# Designing a nanobody against long-chain-fatty-acid–CoA ligase

A loop tyrosine, offering both an aromatic face and a hydroxyl group, marked the site on this long-chain-fatty-acid–CoA ligase from Pseudomonadota. The starting nanobody met it with CDR2 and CDR3, while also reaching the neighbouring strands and helices. None of these binders was made or assayed, so every structure and outcome is a computed prediction.

Target sequence: MQNKIELDVIEPESVSSLHGLFVERVRRSPDLGAYRYFDAPRNEWQALTWAQMAEQTARWQAALIGERLNPGDRVGIMLRNCPQWIMFDQAALSLGLVVVPLYTVDRPDSVAYITQDSGMRVLLIETREQWQALRGVAGHMETVQRFVSLDTFADESEPRLTSASTWLPTQAALQPEPSCDVHALATIMYTSGTTGKPKGVMLSHRNILANARRAQDFRCPSR

Starting nanobody: EVQLQASGGGLVQPGGSLRLSCAASGIDFEILEMSWYRQAPGKQREVVATIDPRGSTNYQDSVEGRFTISRDMAKNTVYLQMNSLKPEDTAVYFCNARLFASFLVGYWGQGTQVTVSS

Predicted complex (target, then binder):
Amino acid sequence: MQNKIELDVIEPESVSSLHGLFVERVRRSPDLGAYRYFDAPRNEWQALTWAQMAEQTARWQAALIGERLNPGDRVGIMLRNCPQWIMFDQAALSLGLVVVPLYTVDRPDSVAYITQDSGMRVLLIETREQWQALRGVAGHMETVQRFVSLDTFADESEPRLTSASTWLPTQAALQPEPSCDVHALATIMYTSGTTGKPKGVMLSHRNILANARRAQDFRCPSR
Amino acid sequence: EVQLQASGGGLVQPGGSLRLSCAASGIDFEILEMSWYRQAPGKQREVVATIDPRGSTNYQDSVEGRFTISRDMAKNTVYLQMNSLKPEDTAVYFCNARLFASFLVGYWGQGTQVTVSS
């Protein structure tokens, strides 16, 4: 190991959930940069602090509470790398939901398979173009009660579809996570399977936290 | 403790090929997003290629078509096959692993030098 200044590491054993780790980072480092993103309307790069990430996460949490889900219910994220990925992920985890990542390059039939296999209740997507690709298989995604799109658009043929711009409240206060069993399921990662169908790998909060000690280096390599 | 060990660098003539390897230990390889980065002298570190847990790949424009990222799940190893090498590919190459579906940043391996000169 090279001689480096020690990082501010939150001991994984000091928290009982992934959301607990997020909240503790916000508490310790509210003004540090958490995420850089390109703000297309302003045509410039912006940064979100940890405090700002938590503020936005509260809006996503409030919208998910309105869906009246139960702890253990599955929600999917089909986004490119963006701050909303983290906001929705943390909002879902804070409610005891299980996050199912999907990749923007997944074919519609793979998305439908994963949705059915996981019993997914809510699916977050990014673009109108992604929705156009998925609408032909939406009838096979019968467990989904809500599709949410980051793009603002409508599709009258799919009553379950809404845009984030209308789904999210203008502001909200982040509600405390109920006590969490660290062994509760947090994420189902769908990976390549031996039969050509995706395989769901079940990960508890403990599984992911056990790997978190060295992954908390928030100093990114040069960009 | 997570460890990433990269190897396979060396000196090669323009138009040549090298295969880099990065073995991971101390972490569940199946759930990792693996990446190769490179850093040329006096330059900032830049991403070259990524492979996610579903096997989906992404490449920097300057290497697409010449470089291939792949993985061997049985050996917990990610590879970078570098073909049609150019002098501008000269750099220290680093592997990176991050937990997908997390706000956490990743782990870095030690670099391996790749030099392309006649």

Residues are numbered sequentially along each chain rather than by an antibody scheme, which makes the tyrosine target Y103. Each candidate was built from the best design so far, called the template, and all replacements were in the binder.

1. D52T/R54K changed two CDR2 residues that lay against target Y103. The arginine also formed a salt bridge with target D106 and hydrogen bonds with Y190 and S192. The candidate was inferior by the score and was discarded. It could not be placed reliably on the target. Lysine keeps the charge but may not reproduce arginine's hydrogen bonding, though either replacement could have been responsible.

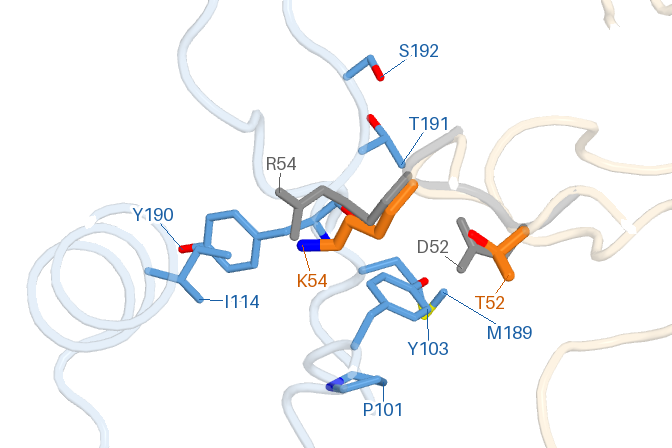
D52T/R54K laid onto the template's pose near target Y103, Y190 and S192, with old side chains in gray, new ones in orange and target residues in blue. In every panel, a dashed line is a polar contact in that particular model; the text follows the consensus of the predictions, so the two can differ.

2. G26N/S56D/L99M altered one residue in each CDR, which had only grazed target N211, V105 and I208, respectively. By the score this was inferior, and the template stayed. No dependable pose emerged, and the faint original contacts did not explain the loss.

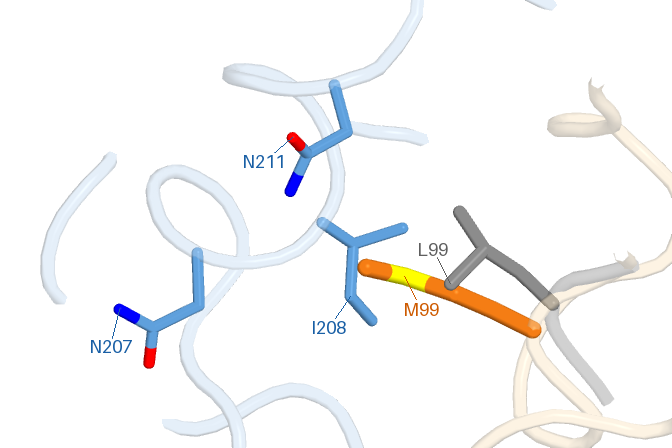
L99M beside target N207, I208 and N211.

3. F100R/S102Y/V105I reworked CDR3. Binder F100 had rested on target W85, P101, Y103 and M189, binder S102 had brushed target W85, and binder V105 had shared a backbone hydrogen bond with target A215. The candidate was far superior by the score and became the template. In a shifted pose, the arginine hydrogen-bonded to target N81 and the L79 backbone while still lying against W85 and Y103. The tyrosine reached target L18, L93, T187, M189 and I208, and the isoleucine met target L21, I208 and A212. Polar anchoring and broader hydrophobic contact probably helped, but no single replacement could be credited.

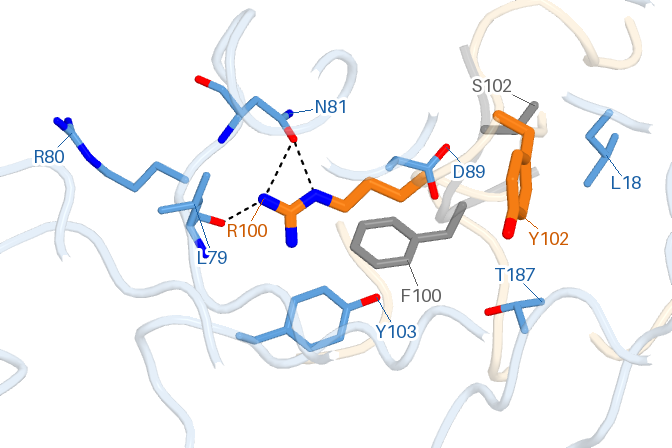
F100R and S102Y among target L18, L79, N81, Y103 and T187.

4. N58K/Y59N/I105T combined two CDR2 positions that had little or no target contact with the isoleucine lying on target L21, I208 and A212. The result was level with the template by the score and was not kept. Neither new CDR2 residue held a contact, while the threonine, in a shifted pose, hydrogen-bonded to the backbone of target A215 and D217. These bonds may have offset the lost hydrophobic packing.

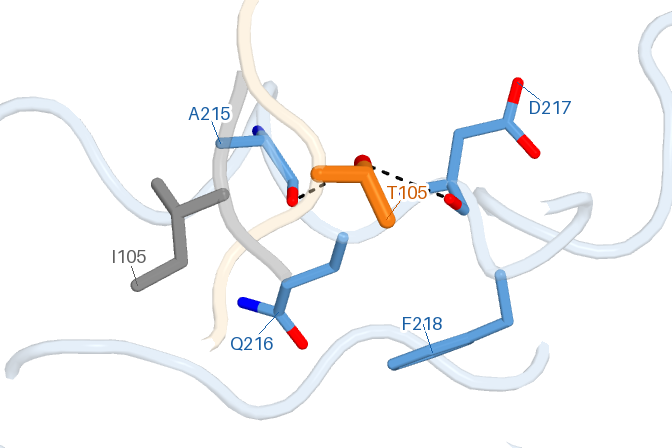
I105T near target A215, D217 and F218, with the template laid onto the candidate's pose.

5. R100M replaced the arginine that bonded to target L79 and N81 and leaned on W85 and Y103. This proved far inferior by the score, so the arginine stayed. The pose moved, and methionine retained only the contact with target Y103. A long, flexible side chain was apparently not enough without hydrogen-bond donors at its tip.

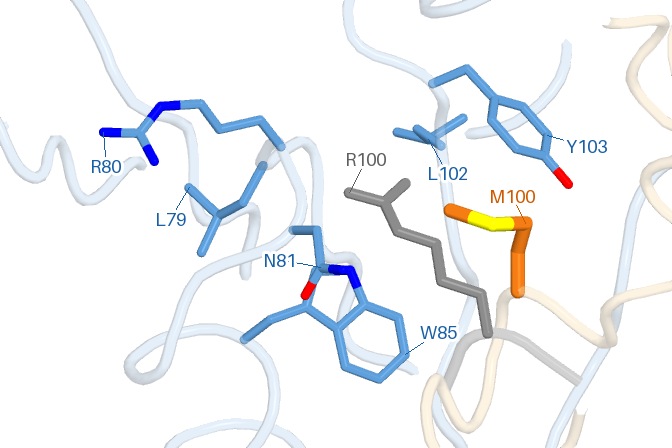
R100M with target L79, N81, W85 and Y103.

6. R54L exchanged the CDR2 arginine that paired with target D106, bonded to the Y190 backbone and touched target Y103 and V105. The candidate was inferior by the score and was set aside. Leucine settled against target D106, Y190, T191 and P198 as the binder shifted. Hydrocarbon next to a carboxylate was probably a poor substitute for the salt bridge.

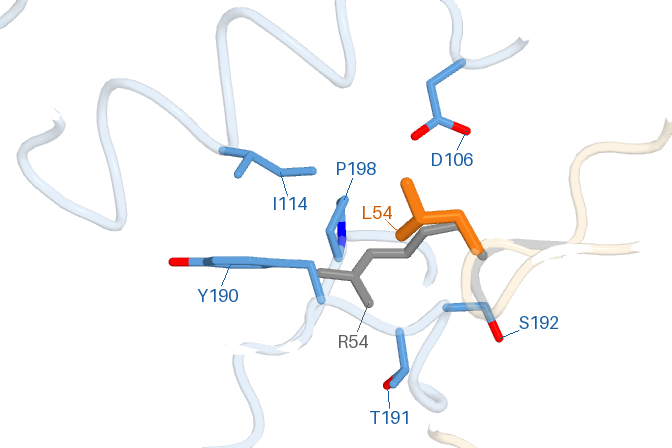
R54L near target D106, Y190, T191 and P198, with the template laid onto the candidate's pose.

7. I31M/R100Y/Y107F changed the CDR1 isoleucine on target M189 and V201, the arginine bonded to target L79 and N81, and the CDR3 tyrosine against target N211 and A215. By the score it was far inferior, and the template stood. The model gave no trustworthy pose. Losing the arginine was a plausible cause, given R100M, although the other replacements may have contributed.

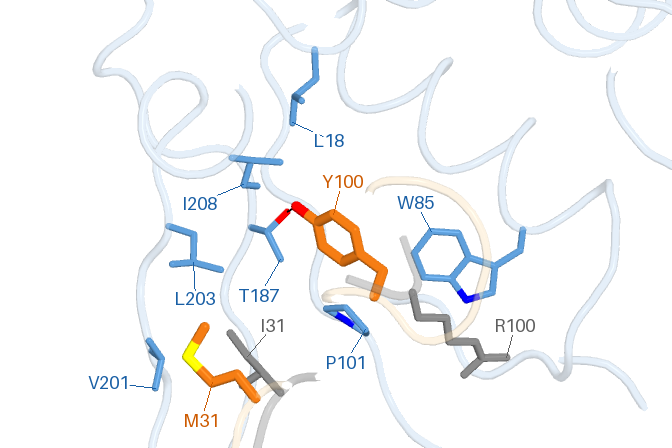
R100Y and I31M with target W85, P101, V201 and L203.

8. R54S/Y102I replaced the partner of target D106 and the tyrosine that spanned target L18, L93, T187, M189 and I208. The pair was far inferior by the score and was dropped. In the altered pose, serine scarcely reached target D106, and isoleucine touched only target I208 and N211. Both side chains seemed too short, but their effects could not be separated.

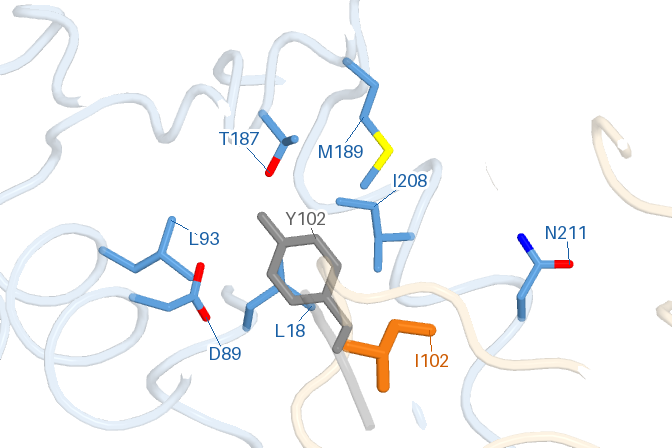
Y102I among target L18, L93, M189, I208 and N211.

9. P53L replaced a CDR2 proline that sat against target Y103. Superior by the score, this candidate became the template. The pose adjusted, leucine contacted target Y103, M189 and T191, and its backbone hydrogen-bonded to target Y103 and S192. The gain may have come from wider packing and a freer backbone, since proline restricts a loop and has no amide hydrogen.

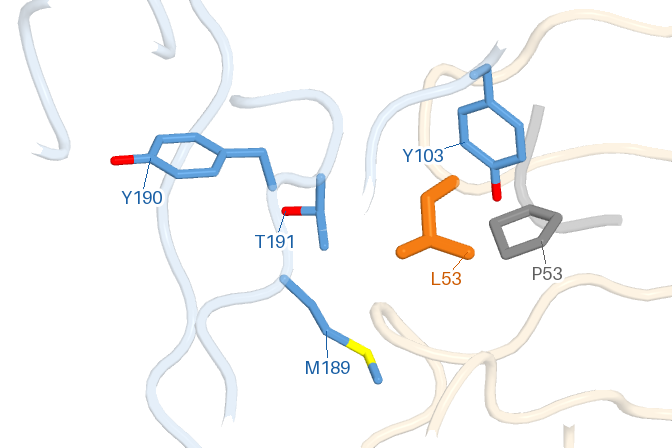
P53L beside target Y103, M189, Y190 and T191.

10. I31A/R54H changed the isoleucine covering target M189, V201 and L203, along with the arginine held by target D106 and Y190. The outcome was far inferior by the score, and neither replacement was kept. No reliable pose was found. Alanine would cover less of the hydrophobic strand surface, and histidine, shorter than arginine and mostly neutral, would be unlikely to sustain the salt bridge.

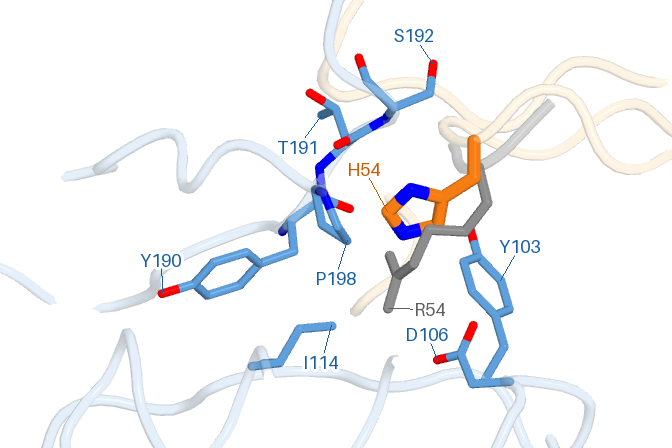
R54H laid onto the template's pose near target Y103, D106 and Y190.

11. R54L was tried again, now next to binder L53, where the arginine still bonded to target D106 and the Y190 backbone. It was far inferior by the score, leaving the template unchanged. This time the binder could not be positioned with confidence. Two losses from the same isolated replacement suggested that this spot depended on arginine's charge and hydrogen bonds.

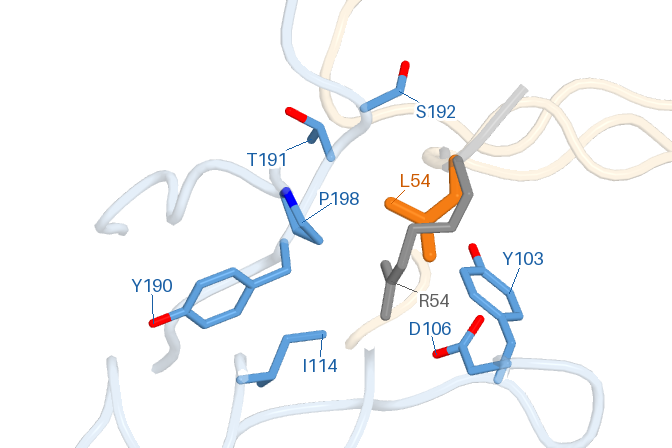
R54L with target D106, I114, Y190 and P198.

12. E30F/L53Q replaced the CDR1 glutamate paired with target K199 and the leucine on target Y103, M189 and T191. By the score the candidate was far inferior, and it was discarded. Its pose was uncertain. Removing a salt bridge or bringing a polar amide to a largely nonpolar patch could each have been costly.

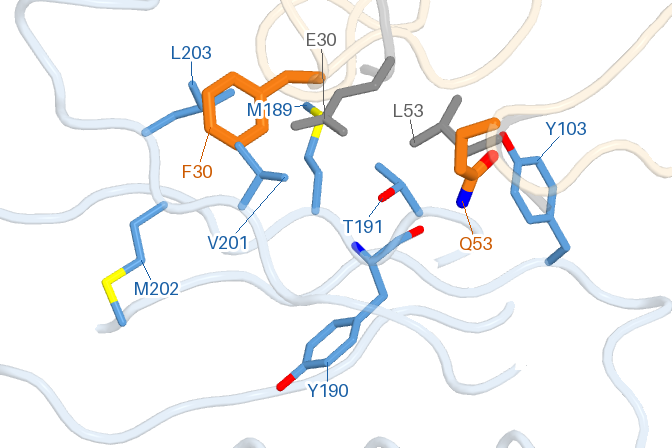
E30F/L53Q laid onto the template's pose near target Y103, M189, T191 and V201.

13. D52V changed the aspartate lying against target Y103. It came out far inferior by the score and was not retained. Valine still touched that tyrosine, but binder L53 lost its backbone bond to target S192, and binder I31 lost contact with target M189. Branching close to the backbone may have disturbed the loop, which would also fit the earlier candidate containing D52T.

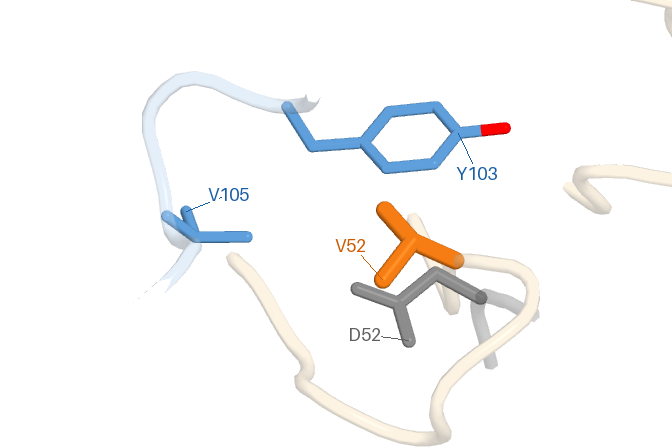
D52V beside target Y103 and V105.

14. D52L/F103M changed the same aspartate and the CDR3 phenylalanine lodged among target F22, W50, M53 and I86. The candidate was superior by the score and took over as template. Leucine kept the contact with target Y103, and methionine fitted against target F22, A34, W50 and I86. Binder E33 gained a hydrogen bond to target Y103, and the backbone of binder R54 gained one to target S192. Leucine branches farther out than valine, and flexible methionine may have suited the pocket, but neither was tried alone.

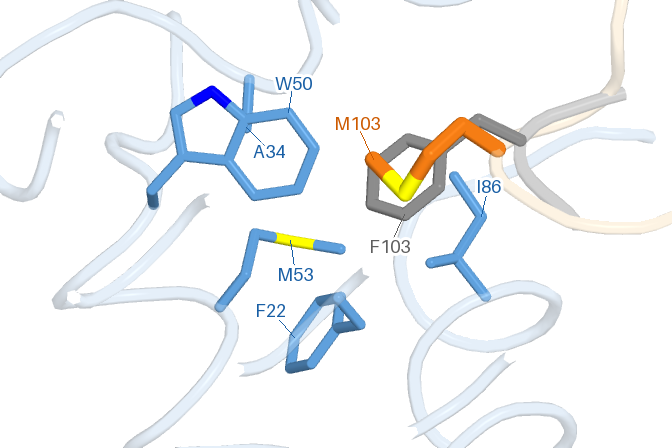
F103M among target F22, A34, W50, M53 and I86.

15. L53Y replaced the leucine that now rested on target Y103 and T191. This was far inferior by the score, and leucine remained. Tyrosine touched target Y103, M189 and Y190 and formed hydrogen bonds of its own. However, the pose shifted, and binder R54 lost its contacts with target S192 and P198. The larger ring may have displaced its neighbour, though the contacts did not fully explain so large a loss.

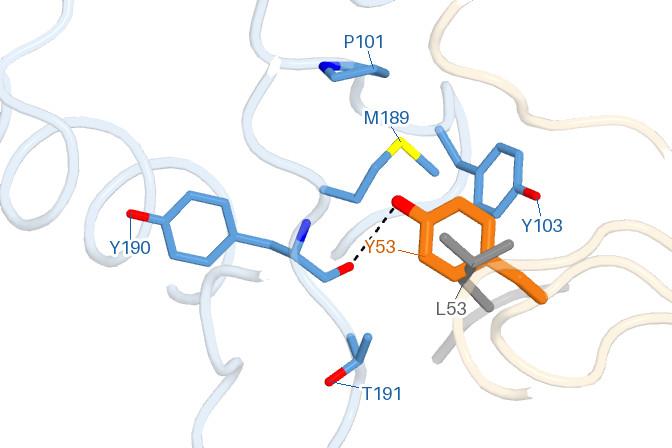
L53Y with target P101, Y103, M189, Y190 and T191.

The best design overall was candidate 14, which carried D52L/P53L/F100R/S102Y/F103M/V105I. It was far superior to the starting nanobody by the score, and its interface was predicted with confidence.

Final nanobody: EVQLQASGGGLVQPGGSLRLSCAASGIDFEILEMSWYRQAPGKQREVVATILLRGSTNYQDSVEGRFTISRDMAKNTVYLQMNSLKPEDTAVYFCNARLRAYMLIGYWGQGTQVTVSS

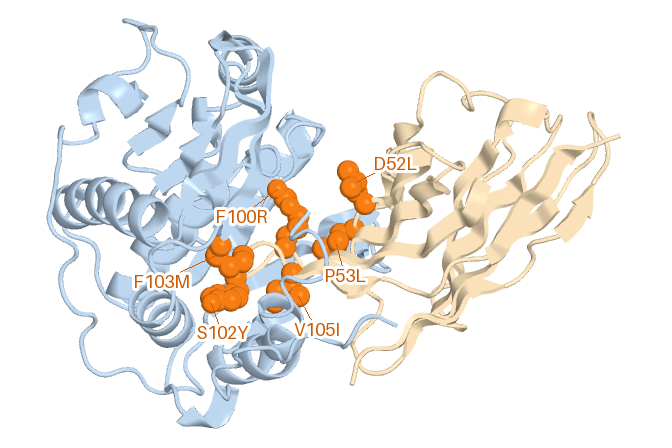
The whole final complex, with the target in pale blue, the binder in pale orange and side chains that differ from the start as orange spheres.

Against this target, the predictions favored two binder arginines, each supported by single replacements. R54 paired with target D106 and bonded to the Y190 backbone, while R100 bonded to target N81 and nearby backbone groups beside W85. Leucine was preferred to both proline and tyrosine at binder position 53, against target Y103 and T191.

Support for other positions came only from combined replacements. These favored a large aromatic residue at binder position 102 and methionine at 103, facing the target's hydrophobic helices, together with leucine at 52. They also favored keeping binder I31 on the nonpolar strand surface and binder E30 opposite target K199. Binder position 105 appeared to accept either isoleucine or threonine. The predictions argued against giving up either arginine, shrinking binder residues 31 or 102, placing a bulky ring at 53, or using a β-branched side chain at 52.